# Remodelling a Nanobody Loop Against a *Thermococcus* Toxin

The target was a toxin from the archaeon *Thermococcus*, and the binder was a nanobody, a single antibody domain whose loops CDR1, CDR2 and CDR3 usually make most of the contacts. Residues were numbered sequentially along each chain.

Target sequence: MNPYQLMKLIHSKNVEFIETVHFQNRLAGRDIPHDWIRRVFTNPQGIVGIIQQDEIGEKFLLYYSLDGDKDLVIVVKARQFKSKVRLTLITAYLQEKRRRMREDGK

Starting binder sequence: QVQLVESGGGSVQPGGSLRLSCVVSGYTSGLSEVGWFRQVPGKGLEWVSGINLSGGSTYYADSVKGRFTISQDNAKNTVYLQMNSLKPEDTAMYYCAAIKLPSSSKLVEFYWGKGTQVTVSS

Predicted starting complex, target first:
């Protein structure tokens, strides 16, 4: 799966999400409200970028633009079946927007 | 940053036509595709149409083929969506979106406009 295919599935709501207790514990340790995770997938227009981390298209970073100077970055494992994708939420963290804007000057 | 500004929405009777415009500005190096999505309140976004900026290839969802035409004017940095034979089910907020492919990073970037409302009712 490539980033463009993943975005289409997320926007058409052809997505099944898996959250583990481990993922929730990581959010709490980083002061990330769980509501922000729900907002990403209920209002996916805030997803401004995707990195494919692996060659086979199973691991992705989703960059969600927050108000201010931060992105919410969500690490997911994706498994496609038929016309849907199952996303296992691995971890999430905040990152400065300028890290993704470096070479484009914006 | 890339900025996308839509215009041309409005109200029209069934069978009517509208032309949406998406003006693309800012740092546009690396843009590969511009397209349109639409959303009915309470539902997910539906992809409508896209145009590849380098080759000019056009793509359409089955629900709009033969009725909608996407085009570009490179001199004006504008992408158009001509919508003919409009139906009540075409009523939605229409968003322009753009895809920037990576140059030195692996990041595929997506940019969105704020939307323009299209209402088709008798």
């Amino acid at each position: 799966m490539n980033p463009y295919q993943l975005m289409k599935l997320i926007h058409s709501k052809n997505v099944e999400f898996i959250e583990t207790v481990h993922f929730q514990n990581r959010l709490a340790g980083r002061d990330i409200p769980h509501d922000w995770i729900r907002r990403v997938f209920t209002n996916p227009q805030g997803i401004v970028g995707i990195i494919q981390q692996d060659e086979i298209g199973e691991k992705f970073l989703l960059y969600y633009s927050l108000d201010g100077d931060k992105d919410l970055v969500i690490v997911v494992k994706a498994r496609q079946f038929k016309s849907k994708v199952r996303l296992t939420l691995i971890t999430a963290y905040l990152q400065e927007k300028r890290r993704r804007m470096r070479e484009d000057g914006k | 940053q890339v900025q996308l500004v839509e215009s041309g929405g409005g109200s029209v009777q069934p069978g009517g036509s509208l032309r949406l415009s998406c003006v693309v500005s800012g740092y546009t190096s690396g843009l590969s595709e511009v397209g349109w999505f639409r959303q009915v309140p309470g539902k997910g976004l539906e992809w409508v149409s896209g145009i590849n900026l380098s080759g000019g290839s056009t793509y359409y969802a089955d629900s709009v083929k033969g009725r909608f035409t996407i085009s570009q004017d490179n001199a004006k940095n504008t992408v158009y969506l001509q919508m003919n034979s409009l139906k009540p089910e075409d009523t939605a907020m229409y968003y322009c979106a753009a895809i920037k492919l990576p140059s030195s990073s692996k990041l595929v970037e997506f940019y969105w406009g704020k939307g323009t409302q299209v209402t088709v009712s008798s």

The target site combined helix residues such as Y4, M7 and H11 with a strand running through V48, G49, I50 and I51. Much of this surface was nonpolar, with K8, K13 and R100 adding positive charge. Every structure and every effect described here was computed by a structure prediction model; none was confirmed by experiment.

Each mutant was built on the current lead, the best design so far. At the outset that was the starting binder, for which the model gave no dependable placement on the toxin, so its contacts could not be described.

## 1. S104Y/E109I

Both replacements lay in CDR3 of the binder. S104Y exchanged a small polar residue for a large aromatic one, and E109I exchanged a negative charge for a nonpolar side chain. Of the two, the current lead and the S104Y/E109I mutant, neither was predicted to be the better binder. The mutant's placement was also unreliable, so no contacts could explain the tie. The starting binder remained the lead.

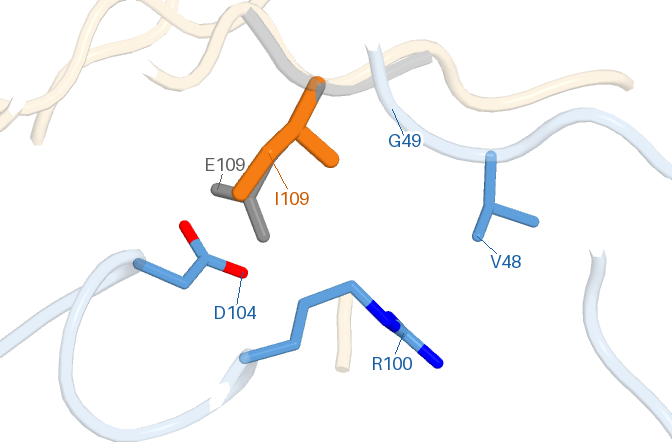
Close-up of E109I, with the old side chain in gray, the new one in orange and target residues V48, G49, R100 and D104 in blue. Here and below, any dashes link polar atoms that lie close in one sampled model; some don't hold up in repeat predictions, and the text doesn't count them.

## 2. S104D/L107F

S104D introduced a negative charge into CDR3, while L107F put an aromatic ring in place of a branched aliphatic chain. With S104D/L107F, the binder was predicted to rank below the current lead. No dependable contacts emerged, so the cause stayed open; the added charge and the bulkier ring were both candidates. Neither replacement was kept.

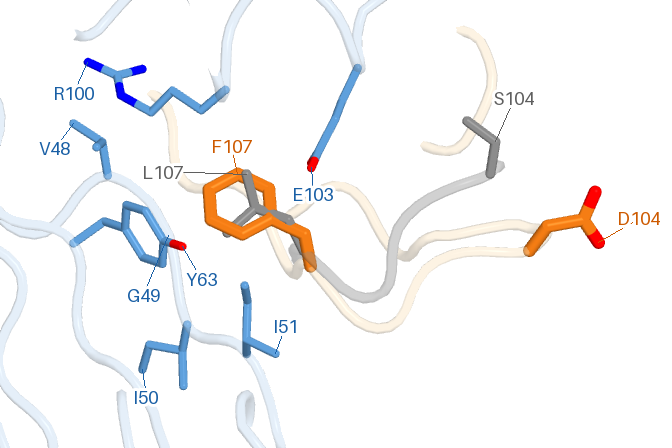
Close-up of L107F and S104D, with target residues V48, G49, I50, I51, Y63, R100 and E103.

## 3. L107Y/V108F

Here two neighboring aliphatic residues of CDR3 both became aromatic. The predicted effect of L107Y/V108F on binding was detrimental, and the lead did not change. The pose was again too uncertain to show what the rings touched. One possible reason is size, since both new side chains were much larger than the old.

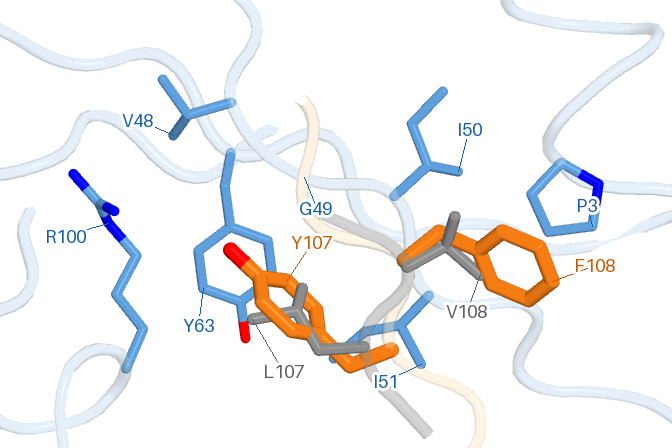
Close-up of L107Y and V108F, with target residues P3, V48, G49, I50, I51, Y63 and R100.

## 4. V108R/F110D

These replacements substituted charge for nonpolar character at two CDR3 positions, positive at 108 and negative at 110. V108R/F110D was predicted to be unfavorable for binding, so V108 and F110 stayed in the lead. Without a trustworthy pose, the reason can only be inferred: charged groups are costly to bury against a nonpolar surface.

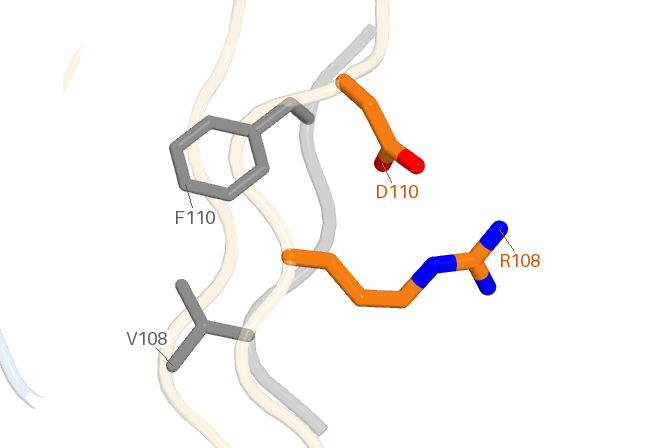
Close-up of F110D and V108R, with the old binder laid onto the new pose and no target residue close enough to be drawn.

## 5. L107Q/F110L

L107Q kept a side chain of moderate length but made it polar, and F110L kept nonpolar character but removed the ring. It was L107Q/F110L whose consequences for binding were computed next: binding was predicted to worsen. The contacts could not be resolved, and the pair does not show which replacement was responsible. The starting binder was still the lead.

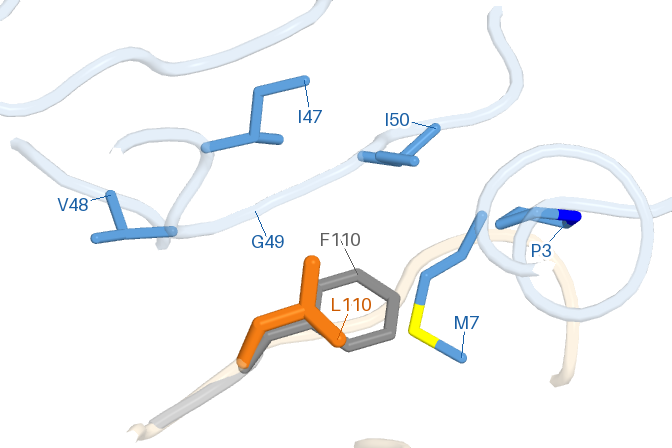
Close-up of F110L, with target residues P3, M7, I47, V48, G49 and I50.

## 6. I99F/V108T

I99F placed an aromatic ring near the start of CDR3, and V108T swapped a methyl group for a hydroxyl with little change in size. Compared with the current lead, I99F/V108T was predicted to enhance affinity for the target by a large margin. Both replacements were carried forward.

The loop now had a confident placement. F99 lay against target Y4, and T108 rested on P3 while its backbone hydrogen-bonded with that of I50. The new aromatic contact with Y4 may have helped, though the pair does not separate the two contributions.

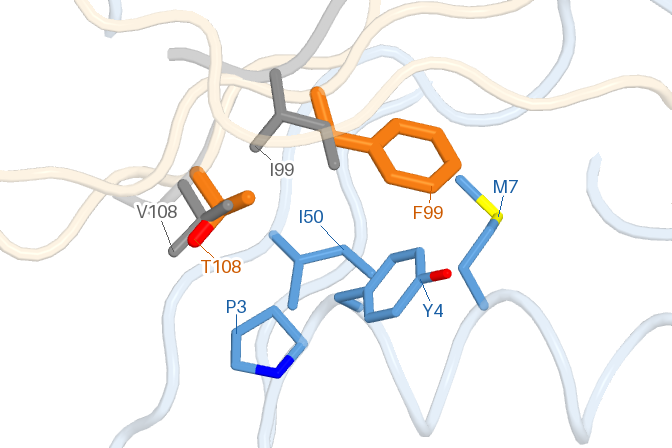
Close-up of V108T and I99F, with target residues P3, Y4, M7 and I50.

## 7. L107S/T108I

In the new lead, L107 sat against target G49, I51, Y63 and R100, and T108 made the contacts just described. L107S shortened the first side chain and made it polar; T108I made the second fully nonpolar. Of the two designs, the current lead was predicted to be the better binder, by a wide margin. The mutant lost its dependable pose. Serine was probably too small and polar to replace leucine's nonpolar contacts, although T108I may have contributed.

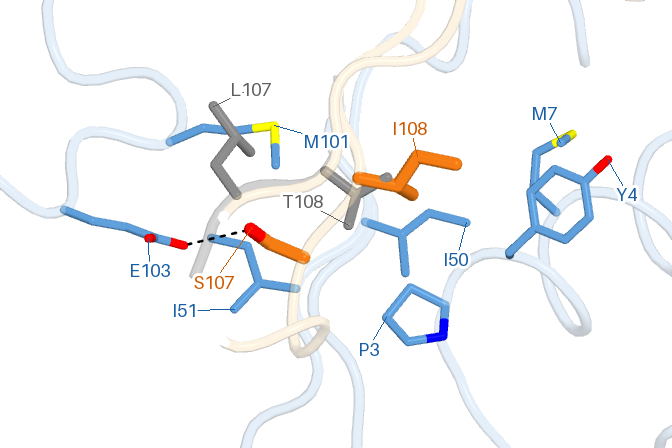
Close-up of T108I and L107S, with target residues P3, Y4, M7, I50, I51, M101 and E103.

## 8. S105A/L107T

S105 had no lasting contact with the toxin, whereas L107 retained its place against G49, I51, Y63 and R100. S105A removed a hydroxyl, and L107T replaced leucine with a shorter, more polar residue. With S105A/L107T, the binder was predicted to rank far below the current lead, and confidence in the pose disappeared. The loss of nonpolar bulk at 107 is the likelier reason, because S105 had touched little, but the two were not tested apart.

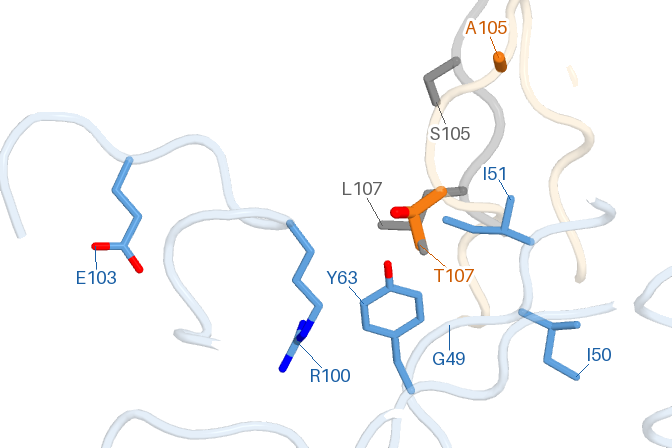
Close-up of L107T and S105A, with target residues G49, I50, I51, Y63, R100 and E103.

## 9. F99G/F110L

F99 contacted target Y4. F110 covered M7, V48, G49 and I50, and its backbone hydrogen-bonded with that of V48. The predicted effect of F99G/F110L on binding was strongly detrimental, and the lead was unchanged. No reliable contacts survived. Glycine has no side chain with which to meet Y4, which probably mattered, but the loss of the ring at 110 may have as well.

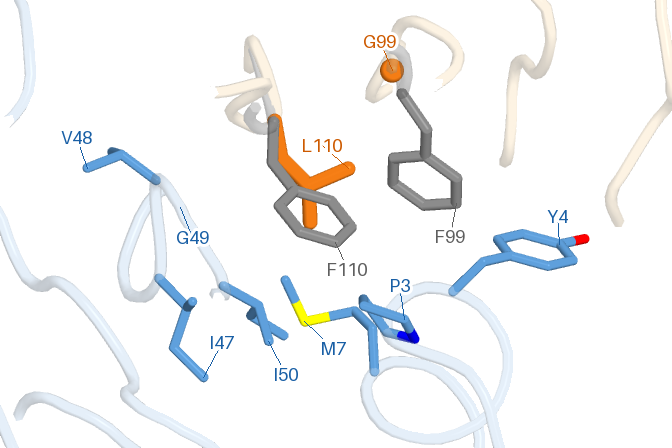
Close-up of F110L and F99G, with the variant laid onto the earlier design's pose and target residues P3, Y4, M7, I47, V48, G49 and I50.

## 10. F99L/F110G

This mutant altered the same two contact residues in the opposite manner: position 99 kept a nonpolar side chain without its ring, and position 110 lost its side chain altogether. F99L/F110G was predicted to be highly unfavorable for binding, and the binder's placement became uncertain. Glycine could not supply the nonpolar surface that F110 had offered to M7, V48 and I50, a plausible but not isolated cause. The lead kept both phenylalanines.

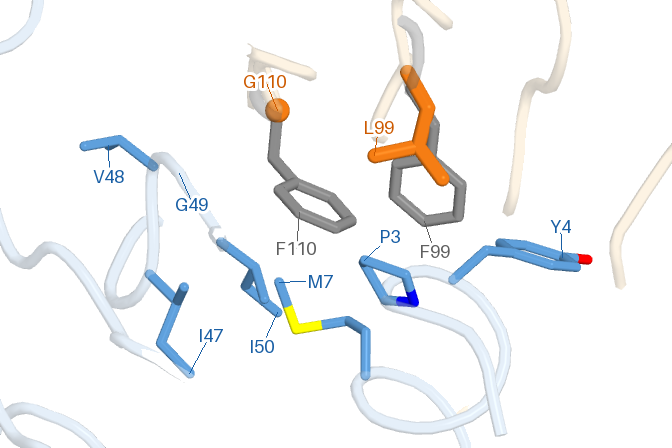
Close-up of F110G and F99L, with the variant laid onto the earlier design's pose and target residues P3, Y4, M7, I47, V48, G49 and I50.

## 11. Y59N/S105E

Y59, in CDR2, lay at the margin of target Y4 and K8, and S105 still had no steady partner. Y59N removed an aromatic ring, while S105E added a negative charge to CDR3. It was Y59N/S105E whose consequences were computed here: binding was predicted to worsen greatly. The pose was no longer dependable. The lead's slight contacts at these positions do not account for so large a drop.

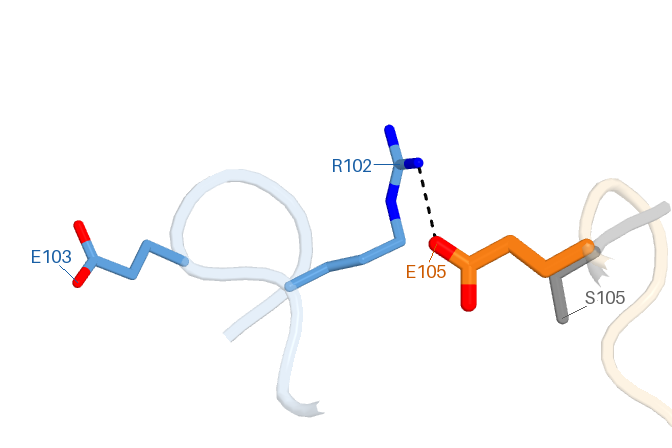
Close-up of S105E, with target residues R102 and E103.

## 12. E33I/F99W

E33, in CDR1, hydrogen-bonded to target Y4 and lay against it, and F99 met the same tyrosine. Compared with the current lead, E33I/F99W was predicted to reduce affinity for the target severely.

W99 still contacted Y4, but I33 had no steady contact and the whole pose shifted. Framework residue Q39 lost its hydrogen bond to the backbone of T42, and both Q39 and L45 left P44. New contacts, F110 with P3 and W112 with H11, did not compensate. Tryptophan's greater size may have forced the shift, though E33I could equally have done so.

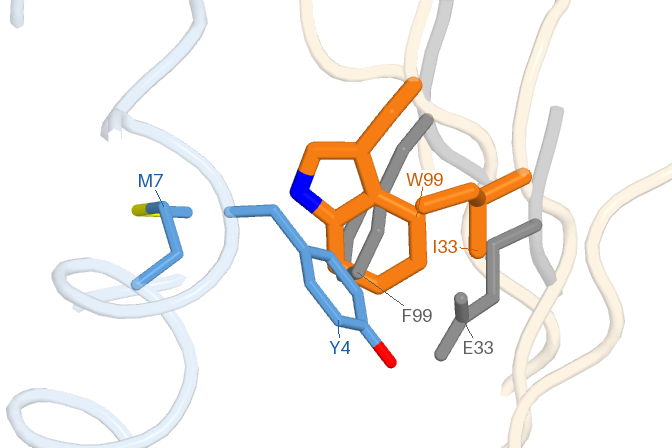
Close-up of F99W and E33I, with target residues Y4 and M7.

## 13. S105T/F110V

S105 remained without a lasting contact, and F110 covered M7, V48, G49 and I50. S105T added a methyl group; F110V kept position 110 nonpolar but much smaller. Of the two designs, the mutant was predicted to be the better binder, by a large margin, and both replacements joined I99F and V108T in the lead.

V110 kept the backbone hydrogen bond with V48 and its contacts with V48 and I50. Framework W47 gained a hydrogen bond to Y4, while E33 lost its own. The smaller side chain may have let the loop settle better, but T105 touched nothing steadily and its share is unknown.

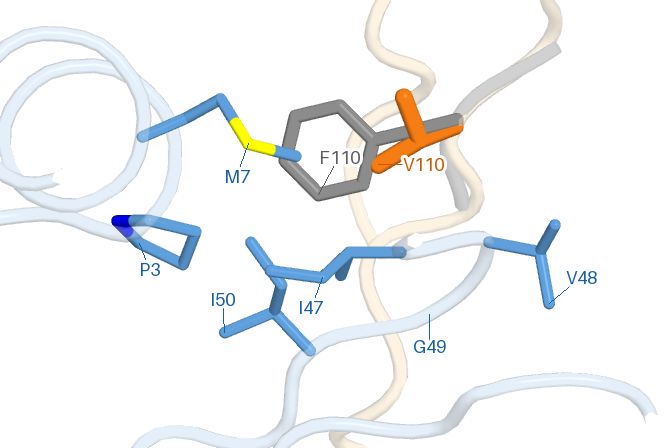
Close-up of F110V, with target residues P3, M7, I47, V48, G49 and I50.

## 14. V34A/G50S

V34 in CDR1 and G50 in CDR2 each made only marginal contact with target Y4. V34A trimmed a nonpolar side chain, and G50S added a small polar one where there had been none. With V34A/G50S, the binder was predicted to rank far below the current lead, and its pose became unreliable. Such slight contacts do not explain the size of the loss, so both original residues stayed.

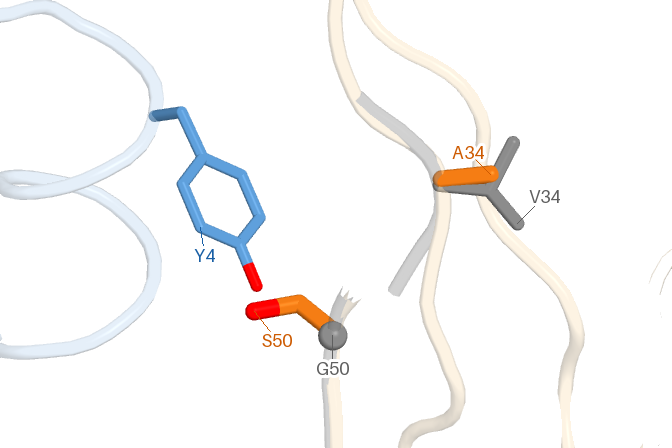
Close-up of G50S and V34A, with the variant laid onto the earlier design's pose and target residue Y4.

## 15. E33S/G35F

E33 still lay against Y4, and G35, also in CDR1, only grazed it. E33S removed a charge, and G35F added a large ring. The predicted effect of E33S/G35F on binding was neutral, so the lead stood.

S33 kept contact with Y4, F35 reached Y4 and K8, and S32 gained a hydrogen bond to Y4. Against this, L45 lost its backbone hydrogen bond to H11, and W47 lost its bond to Y4. Gains and losses probably offset one another.

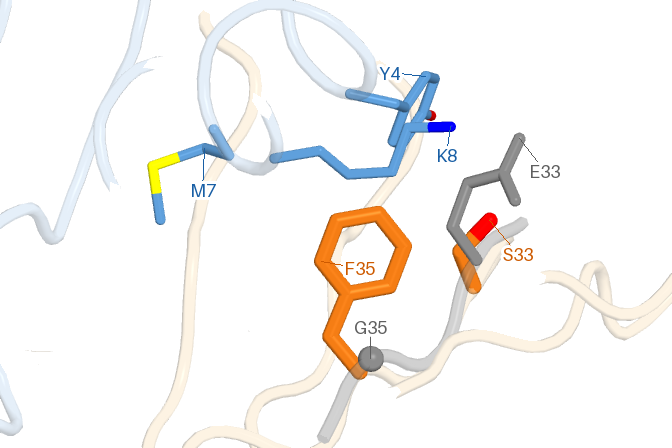
Close-up of G35F and E33S, with target residues Y4, M7 and K8.

## 16. I51V/L107Y

I51 in CDR2 was peripheral to Y4, while L107 was in full contact with G49, I51, Y63 and R100 of the toxin. I51V was a slight trimming; L107Y brought in a larger ring with a hydroxyl. I51V/L107Y was predicted to be very unfavorable for binding, and neither replacement was retained. Yet V51 and Y107 touched the same target residues as their predecessors, so the contacts do not explain the result. The bulkier tyrosine may have fitted less comfortably.

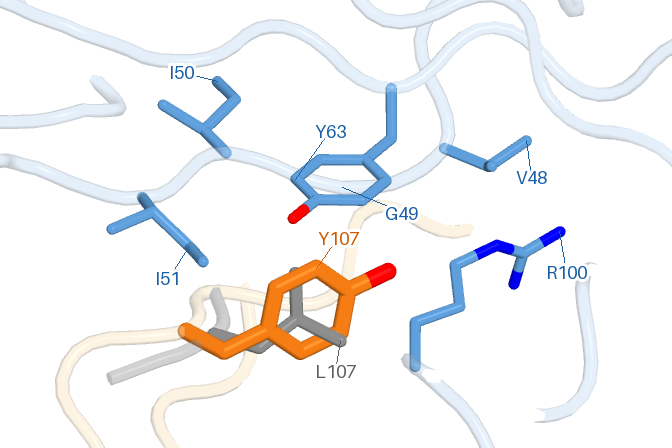
Close-up of L107Y, with target residues V48, G49, I50, I51, Y63 and R100.

## 17. L107E/T108S

L107 held its four-residue contact, and T108 rested on P3 with its backbone bonded to that of I50. L107E introduced a negative charge, and T108S removed only a methyl group. It was L107E/T108S whose consequences were computed next: binding was predicted to worsen greatly, with no dependable pose. Glutamate was probably ill suited to the nonpolar surface of I51, and nearby R100 evidently did not rescue the mutant.

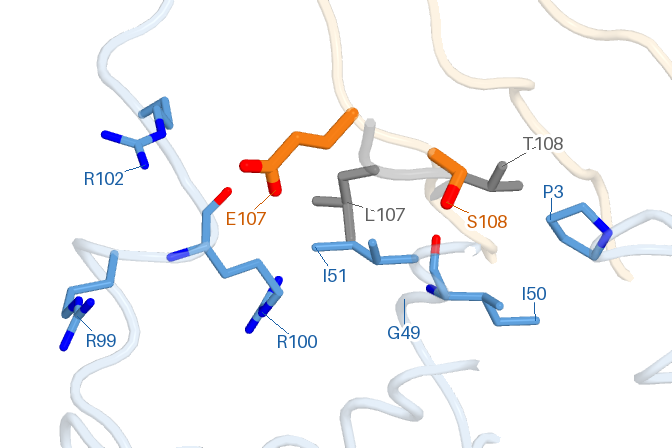
Close-up of L107E and T108S, with the variant laid onto the earlier design's pose and target residues P3, G49, I50, I51, R99, R100 and R102.

## 18. G50S/I51Y

Both CDR2 residues sat at the edge of target Y4. G50S added a small polar side chain, and I51Y a large aromatic one. Compared with the current lead, G50S/I51Y was predicted to reduce affinity for the target drastically, and the pose lost its reliability. Added bulk at two adjacent positions may have disturbed the loop, but the lead's contacts offer no firm explanation.

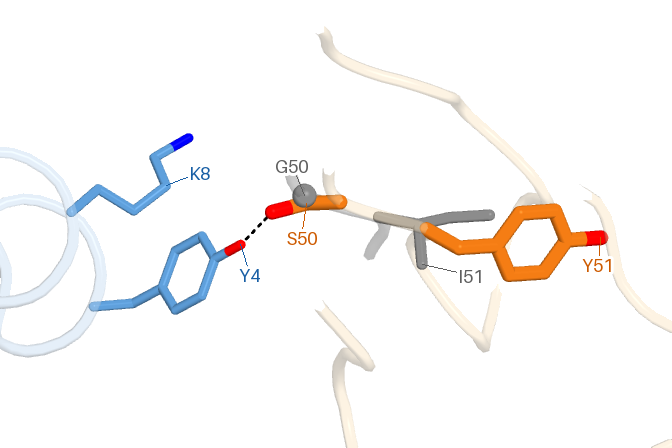
Close-up of G50S and I51Y, with target residues Y4 and K8.

## 19. V34M/V110F

V34 only brushed Y4, while V110 contacted V48 and I50 and paired with V48 through its backbone. V34M lengthened a nonpolar side chain; V110F restored the original phenylalanine. Of the two designs, the current lead was predicted to be much the better binder.

F110 touched more of the target, reaching P3, M7 and G49 as well, but W47 lost its hydrogen bond to Y4. Wider contact was therefore not enough. The larger ring may have displaced neighboring residues, though V34M was also present.

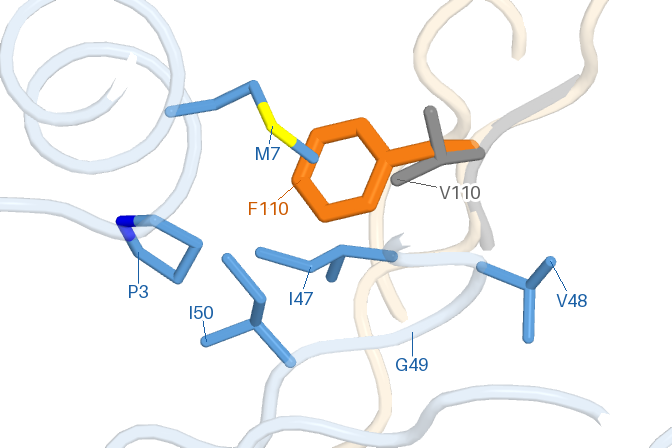
Close-up of V110F, with target residues P3, M7, I47, V48, G49 and I50.

## The final design

The best design overall was the lead from mutant 13, carrying I99F, S105T, V108T and F110V. It was predicted to bind far better than the starting binder.

Final binder sequence: QVQLVESGGGSVQPGGSLRLSCVVSGYTSGLSEVGWFRQVPGKGLEWVSGINLSGGSTYYADSVKGRFTISQDNAKNTVYLQMNSLKPEDTAMYYCAAFKLPSSTKLTEVYWGKGTQVTVSS

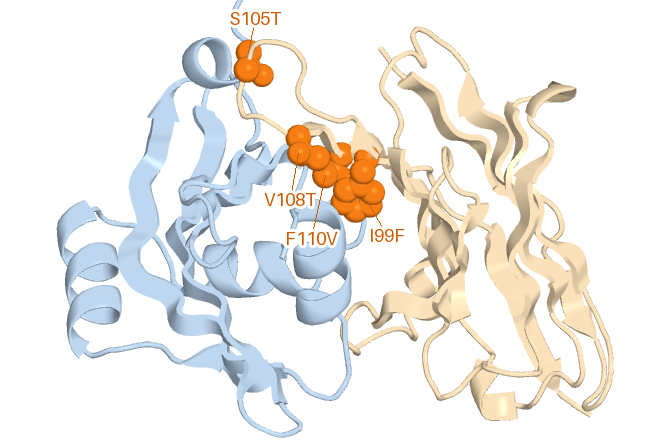
The whole final complex, with the target in pale blue, the binder in pale orange and the side chains that differ from the start as orange spheres.

## What this target wants from a binder

The predictions favor a CDR3 that lies along the toxin's V48–I51 strand and presents compact, mostly nonpolar side chains. Leucine was the best residue found at 107, against G49, I51, Y63 and R100: aromatic, polar and acidic substitutes all appeared in weaker mutants, though always with a second replacement. Threonine at 108 and valine at 110 each paired with the strand through the backbone. At 110, valine is favored over phenylalanine, while leucine, glycine and aspartate also appeared only in weaker mutants.

An aromatic residue at 99 suits target Y4, with phenylalanine favored over tryptophan, leucine or glycine, again without isolated tests. The framework contributes too: E46 formed a salt bridge with K13, W47 contacted K8 and H11 and hydrogen-bonded to Y4, and Q39, L45 and W112 added further contacts.

The predictions advise against charge at 107 and added bulk at G50. CDR1 tolerated E33S with G35F, but changes at V34 accompanied large losses. Above all, more contact did not guarantee a better prediction; fit appeared to matter as much as reach.